Scientist: The target is a eukaryotic serine/threonine-protein phosphatase, possibly a single domain of it: MVDGELNVDSLITPLLEVQGCRPGKIVQMTEAEVRGLCIKSCEIFLSQPILLELEAPLKICGDIHGQYTDLLRLFEYGGFPREANYLFLGDYVDRGKQSLETICLLLAYKIKYPENFFLLRGNHECASINCIYGFYDKCKRRFNIKLWKTFTDCFNCLPIAAIVDEKIFCCHGGLSPDL

The starting binder is a nanobody: QVQLVESGGGLVQAGGSLRLSCAASGRSFRVLMMGWYRQAPGKQRELVAAIDKDGDTIYGDFVKGRFTISRGNAKNTVYLQMNSLSVEDTAVYYCAALVIPDDVSQSFFDGAEIYWGQGTQVTVSS

Computed backbone of the complex, before any changes:
Amino acid sequence: MVDGELNVDSLITPLLEVQGCRPGKIVQMTEAEVRGLCIKSCEIFLSQPILLELEAPLKICGDIHGQYTDLLRLFEYGGFPREANYLFLGDYVDRGKQSLETICLLLAYKIKYPENFFLLRGNHECASINCIYGFYDKCKRRFNIKLWKTFTDCFNCLPIAAIVDEKIFCCHGGLSPDL
Amino acid sequence: QVQLVESGGGLVQAGGSLRLSCAASGRSFRVLMMGWYRQAPGKQRELVAAIDKDGDTIYGDFVKGRFTISRGNAKNTVYLQMNSLSVEDTAVYYCAALVIPDDVSQSFFDGAEIYWGQGTQVTVSS
């Protein structure tokens, strides 16, 4: 750990400590830590192609929508990052109870394992959608609007598609403002 | 159930102004967020402006200070003042509201639902 830099393990540890707890248990994170996740992960996203070229073995995962308990269960069965390579297809926030824990764990793993963990942009990683579908409200209540804008900047850096084994095209399906 | 009723659309000359209104009505609900979206033919629906229960606002990038969203007192009503209109603003304008039943805690966000209005046509002529 260095002074003034993000230590992702100090976030991952408490995020994982709620495994097995009641759904909805809040993980304490400071605004500075969450902002650091957004800034550092965005640097990584910008350093990698907008169209990802990936190889199997790779676990491909669909919508999470803030269902943090389901995300933890997915890792429990499929292996926590480092043990398996992951591609998530977007829609991490909105609707579910724990959008902040969900997105923060995913960004922390992207920072820790940038060559083994991949996140695509979904419909809900967009201010025009997540302002009205709940993520804005959770950011404002738990932190502030400035942090929501920081997430917006981070989401604008997400890659949009991947090709797996030079053959399988992966993207988030069905972009719609009505979602 | 919640209904959203828009009004104030119509035909206006370029450079003109228009004021849209939307009222949310129904039984035993709170509004967390209301906003305006628009959709031109052949284009995707896009955010114009949104305002939350505390009066904080969000605007689409294309608005550039020309439009102002505001709330009416106590009536779950939102207004969109549209100034300096151009032909590119021609679209159907939809009201949206994120609502939650009165007996549900906002902290859990359980039971919140989005509702859409029928839309009101805005046509800007040159």
């Amino acid at each position: 750990m260095v002074d003034g830099e993000l230590n992702v393990d100090s976030l991952i540890t408490p995020l994982l400590e709620v495994q097995g707890c009641r759904p909805g248990k809040i993980v304490q994170m400071t605004e500075a830590e969450v902002r650091g996740l957004c800034i550092k992960s965005c640097e990584i996203f910008l350093s990698q192609p907008i169209l990802l070229e990936l190889e199997a073995p790779l676990k491909i995962c669909g919508d999470i929508h803030g269902q943090y308990t389901d995300l933890l269960r997915l890792f429990e069965y499929g292996g926590f990052p480092r043990e398996a390579n992951y591609l998530f297809l977007g829609d991490y926030v909105d609707r579910g109870k724990q959008s902040l824990e969900t997105i923060c764990l995913l960004l922390a793993y992207k920072i820790k394992y940038p060559e083994n963990f991949f996140l695509l942009r979904g419909n809900h990683e967009c201010a025009s959608i997540n302002c009205i579908y709940g993520f804005y409200d959770k950011c404002k209540r738990r932190f502030n609007i400035k942090l929501w804008k920081t997430f917006t900047d981070c989401f604008n850096c997400l890659p949009i598609a991947a090709i797996v084994d030079e053959k399988i095209f992966c993207c988030h399906g069905g972009l719609s403002p009505d979602l | 159930q919640v209904q959203l009723v828009e009004s104030g659309g119509g035909l206006v000359q370029a450079g003109g102004s228009l004021r849209l209104s939307c009222a949310a009505s129904g039984r035993s609900f709170r509004v967390l967020m209301m906003g305006w979206y628009r959709q031109a033919p052949g284009k995707q629906r896009e955010l114009v402006a949104a305002i939350d229960k505390d009066g904080d606002t969000i605007y689409g990038d294309f608005v550039k200070g020309r439009f102002t969203i505001s709330r009416g007192n106590a009536k779950n009503t939102v207004y969109l003042q549209m100034n300096s209109l151009s032909v590119e603003d021609t679209a159907v304008y939809y009201c949206a509201a994120l609502v939650i039943p009165d007996d549900v805690s906002q902290s859990f966000f359980d039971g919140a639902e989005i509702y859409w209005g029928q839309g009101t046509q805005v046509t800007v002529s040159s």

With both chains numbered sequentially, not by an antibody scheme, what does the site look like?

Colleague: All the structures and binding effects here are computed, not measured. The site is mostly helical. Target Cys131, Ile132, Tyr133 and Tyr136 form a largely hydrophobic patch, covered by binder Met33, Tyr37, Leu47, Ile58 and Ile114. Nearby, target Lys140 forms salt bridges with Asp52, Asp54 and Asp56 of the binder's CDR2. In CDR3, Gln106 rests against target Arg141, and Phe109 lies across target Tyr133, Gly134, Asp137 and Lys138.

Scientist: The first round is S107D, in CDR3. How does it fare?

Colleague: It ranks better than the start and becomes the working design. Binder Ser107 has no consistent partner, whereas the aspartate comes just within reach of target Lys138 and Arg141. Contact is slight, so the likely benefit is a negative charge placed near positive side chains, an attraction that needs no tight packing.

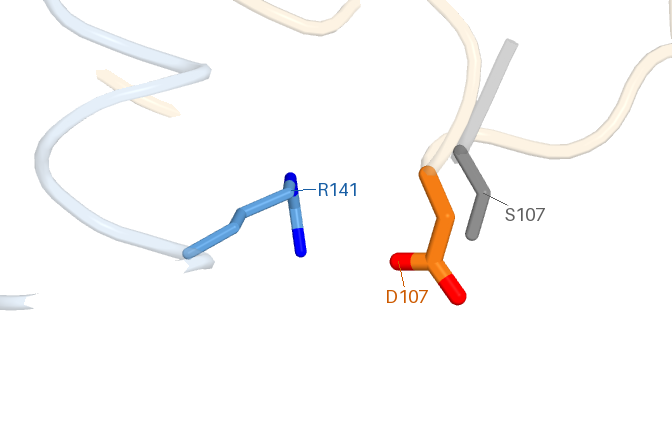
S107D beside target Arg141, with the old side chain gray, the new one orange and the target's residues blue. The close-ups each come from a single predicted structure, whose polar contacts are dashed; a bond that most other predictions lack is treated as absent in the text.

Scientist: What about Q106D, next door?

Colleague: Predicted binding is about the same, so Gln106 stays. The glutamine lies against target Arg141, while the shorter aspartate only grazes it. Any gain from the added charge may be offset by the loss of packing.

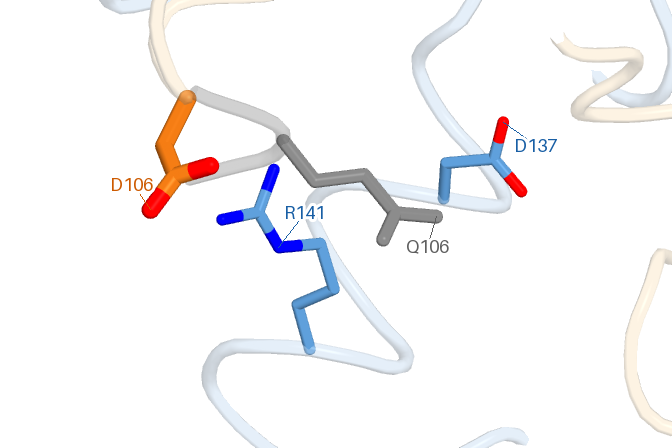
Q106D with target Asp137 and Arg141.

Scientist: What happens with D52V, in CDR2?

Colleague: It is predicted to destabilize the complex greatly, and is dropped. Binder Asp52 both leans on and hydrogen-bonds to target Tyr136, besides pairing with target Lys140. Valine's side chain can supply neither the hydrogen bond nor the charge, which plausibly explains the loss. The variant has no reliably modelled binding position, so its own contacts are unknown.

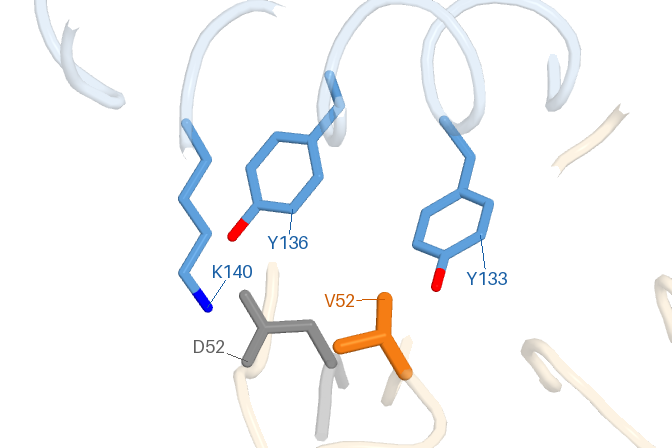
D52V with target Tyr133, Tyr136 and Lys140.

Scientist: And A96S, at the base of CDR3?

Colleague: That is a far poorer predicted binder, so Ala96 remains. Both side chains only brush target Ile132, and binder Phe109 even gains contact with target Asp137, so the contacts don't explain the drop. Perhaps a hydroxyl is hard to accommodate beside the hydrophobic patch.

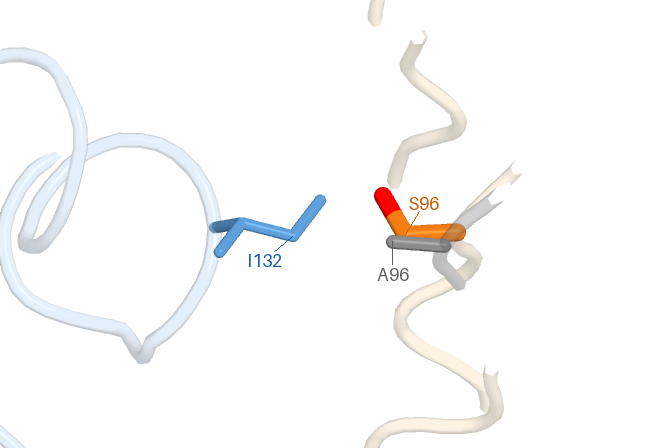
A96S with target Ile132.

Scientist: Returning to position 107, how does D107Y compare?

Colleague: It ranks far worse than the working design, which keeps Asp107. Tyrosine replaces the negative charge near target Lys138 and Arg141 with a bulky, neutral ring. Either the lost attraction or the added size could be responsible, but the modelled complex is too uncertain to tell.

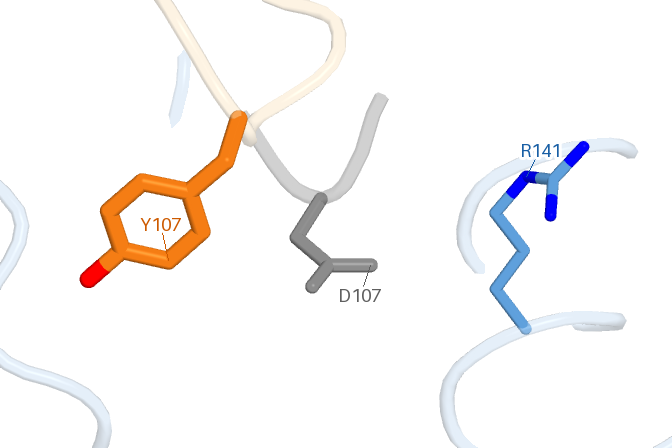
D107Y laid onto the earlier design's pose, with target Arg141.

Scientist: What does M33G do in CDR1?

Colleague: It is expected to reduce affinity sharply and is not carried forward. Binder Met33 spreads its flexible, nonpolar side chain over target Cys131, Ile132 and Tyr136. Glycine has no side chain and would presumably leave a gap over that patch. No dependable arrangement of the two proteins emerges for this variant.

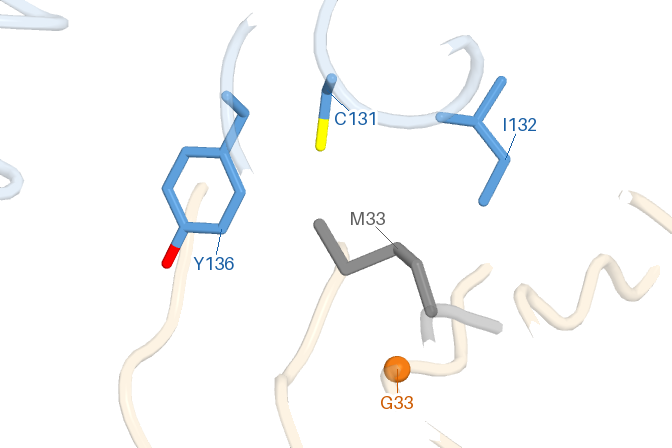
M33G with target Cys131, Ile132 and Tyr136.

Scientist: How does the round with Q106E go?

Colleague: It ranks about level, and the working design is unchanged. Glutamine's packing against target Arg141 gives way to a backbone hydrogen bond with the same residue, and binder Phe109 picks up contact with target Asp137. Neither acid at 106 brings a predicted gain, which suggests that merely being near an arginine does not make a negative charge useful.

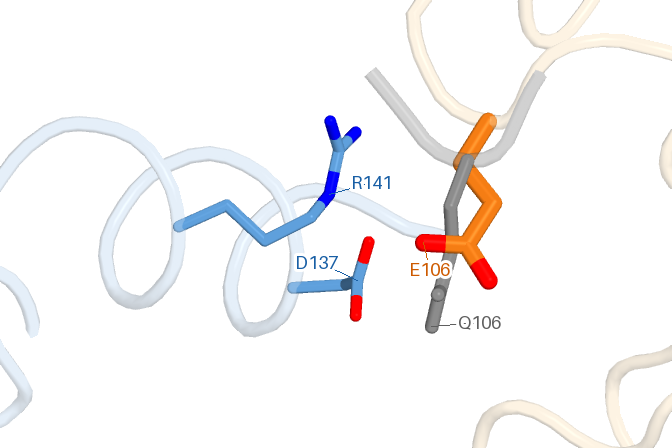
Q106E with target Asp137 and Arg141.

Scientist: What about threonine at 52, D52T?

Colleague: This is a much poorer predicted binder, so Asp52 stays. The nanobody cannot be placed on the target with confidence. Threonine has a hydroxyl that could in principle hydrogen-bond to target Tyr136, but no charge for target Lys140. Together with valine, it points to a need for the carboxylate, although both replacements also branch close to the backbone and may simply fit badly.

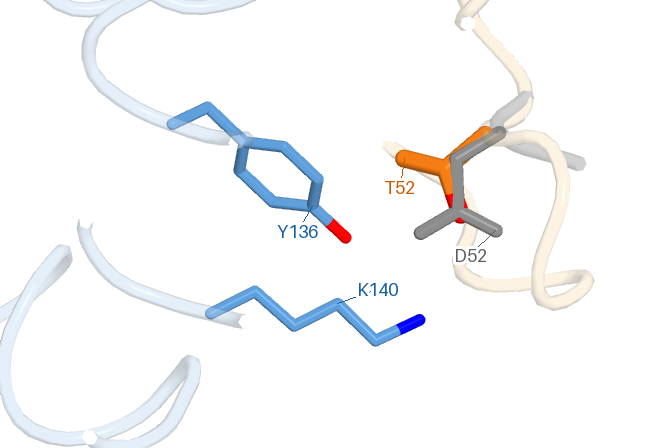
D52T laid onto the earlier design's pose, with target Tyr136 and Lys140.

Scientist: And G35K, in CDR1?

Colleague: The mutation is predicted to destabilize the complex severely and is set aside. Binder Gly35 sits just at the edge of contact with target Ile132. A long, charged lysine probably finds neither room nor a partner beside that nonpolar residue, though there is no trustworthy model of the variant to confirm it.

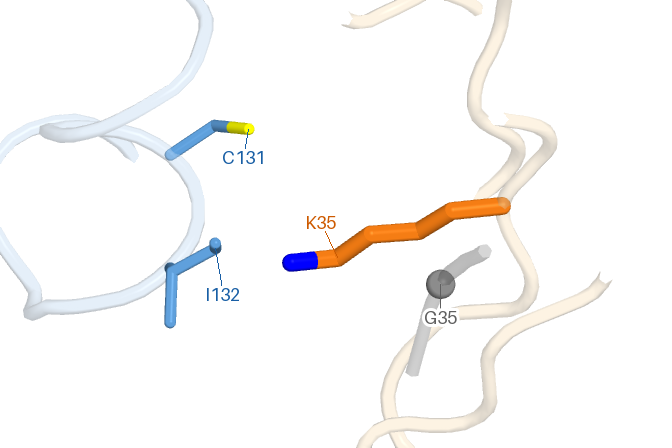
G35K with target Cys131 and Ile132.

Scientist: How does D107F turn out?

Colleague: It is expected to reduce affinity greatly, so Asp107 is retained. As with tyrosine, the binding geometry is unresolved. Since both rings fare badly, tyrosine's hydroxyl is unlikely to be the cause. The spot near target Lys138 and Arg141 seems to prefer a small acid, tolerate serine and disfavor aromatic bulk.

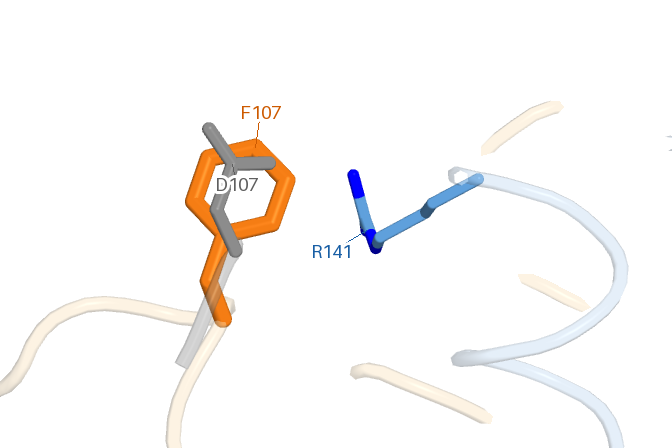
D107F with target Arg141.

Scientist: What comes of M34W, in CDR1?

Colleague: Expected affinity hardly changes, and Met34 stays. Methionine and tryptophan alike make only glancing contact with target Ile132. This side chain probably points away from the interface, which would explain why it tolerates a substantial change when its binder neighbors at 33 and 35 do not.

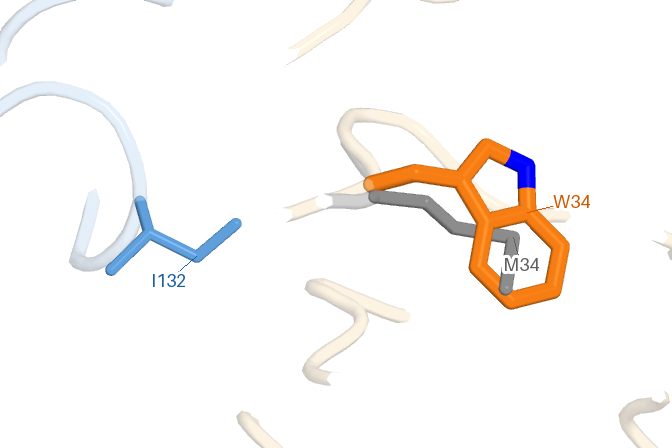
M34W with target Ile132.

Scientist: What about I114A, toward the end of CDR3?

Colleague: It is predicted to stabilize the complex and joins S107D in the working design. Binder Ile114 touches target Ile132 and Tyr133, while alanine keeps only Tyr133. However, binder Ala96 now settles against target Ile132, and binder Trp116 gains a hydrogen bond to target Tyr133, although binder Phe109 loses its packing on target Gly134. The smaller side chain may let its neighbors seat more closely, repaying the contact it gives up.

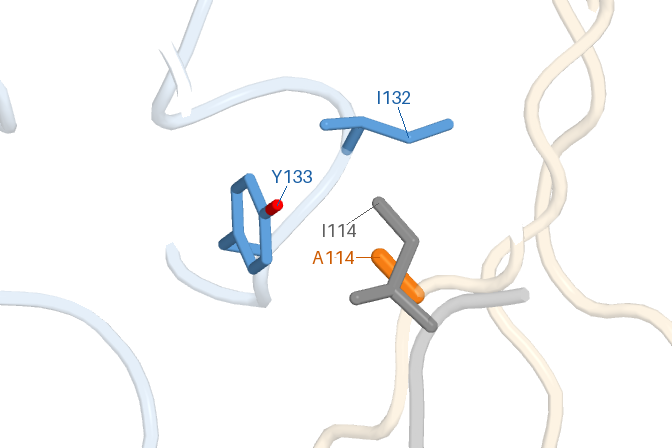
I114A with target Ile132 and Tyr133.

Scientist: And F109Q, in the same loop?

Colleague: That gives a better predicted binder, and the mutation is carried forward. By this stage binder Phe109 only skims target Lys97, Asp137 and Lys138, whereas glutamine fits against Lys138. A flexible, polar side chain plausibly suits those charged surroundings better than a loosely held ring. The gain comes despite the loss of a salt bridge that binder Asp107 makes with target Arg141 in the preceding design.

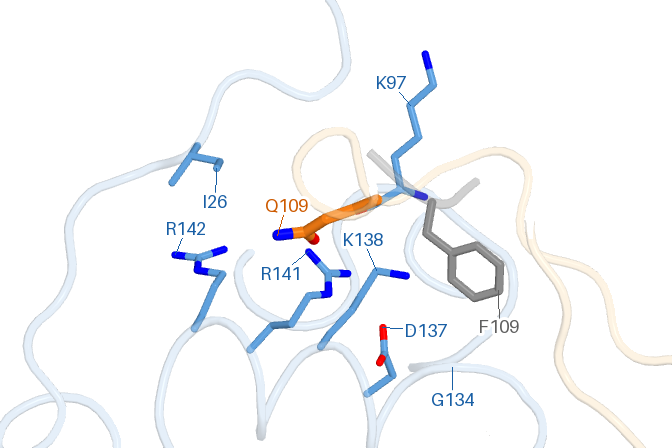
F109Q with nearby target residues, including Lys97, Asp137, Lys138 and Arg141.

Scientist: What is the effect of F108D?

Colleague: The ranking is essentially unchanged, so Phe108 remains. The phenylalanine has no lasting contact with the target, and the aspartate just reaches target Lys97. Binder Asp107 regains its salt bridge to target Arg141, and binder Gln109 also comes to rest on that arginine. These contacts look favorable, and they don't explain why no predicted gain follows.

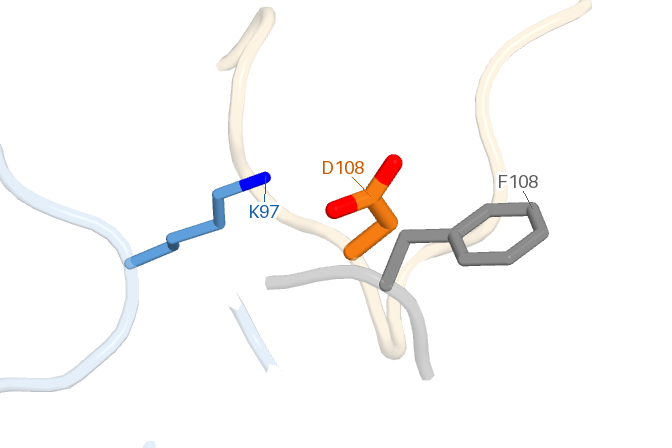
F108D with target Lys97.

Scientist: How about L98I, also in CDR3?

Colleague: It ranks far worse, and the working design keeps Leu98. Leucine lightly touches target Ile132, Tyr133, Gly134 and Asp137. Isoleucine presses on Ile132, but the nanobody shifts: binder Met33 and Ala96 lose their packing on target Ile132, and binder Asp52 no longer lies against target Tyr136. Moving the branch nearer the backbone seems to secure one local contact at the expense of the wider fit.

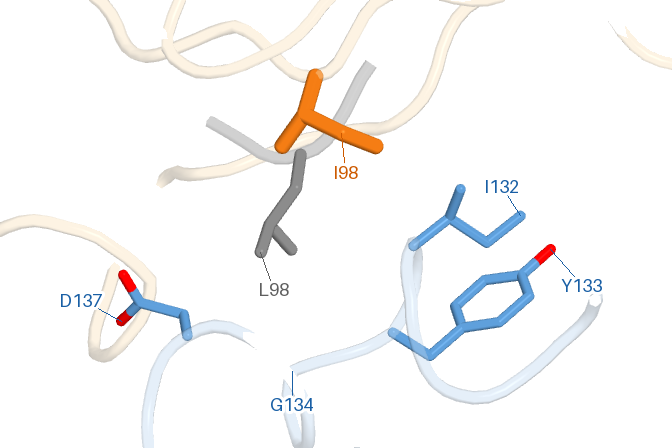
L98I with target Ile132, Tyr133, Gly134 and Asp137.

Scientist: Which design ranks best overall?

Colleague: The one carrying S107D/F109Q/I114A. It is a far better predicted binder than the start, and its interface is modelled with confidence. Its sequence is: QVQLVESGGGLVQAGGSLRLSCAASGRSFRVLMMGWYRQAPGKQRELVAAIDKDGDTIYGDFVKGRFTISRGNAKNTVYLQMNSLSVEDTAVYYCAALVIPDDVSQDFQDGAEAYWGQGTQVTVSS

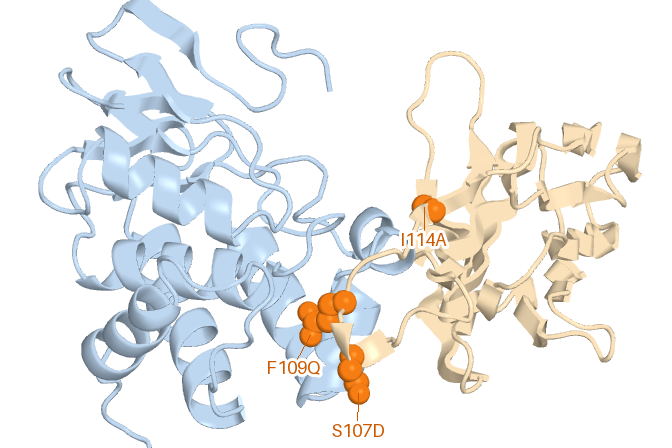
The whole final complex, with the target pale blue, the binder pale orange and the side chains that differ from the start as orange spheres.

Scientist: So what does this target want from a binder?

Colleague: The predictions favor a closely fitted, largely nonpolar cover for target Cys131, Ile132 and Tyr136, supplied by binder Met33, Tyr37, Leu47, Ile58 and Ala96. They also favor aspartate at binder position 52, serving both target Tyr136 and Lys140. Binder Asp54 and Asp56 share that lysine, though their roles, like those of Tyr37, Leu47 and Ile58, rest on modelled contacts alone.

In CDR3, they favor a small acid at 107 and a polar glutamine at 109, near target Lys138 and Arg141. Alanine is preferred to isoleucine at 114, where it sits on target Tyr133 alongside binder Trp116. Extra acids at 106 or 108 bring no predicted benefit.

The changes to avoid in the binder, by these predictions, are removing the side chain at 33, trading Asp52 for a neutral branched residue and placing an aromatic ring at 107. Gly35, Ala96 and Leu98 also call for caution: even where contact with the target looks slight, lysine at 35, serine at 96 or isoleucine at 98 is expected to reduce affinity greatly.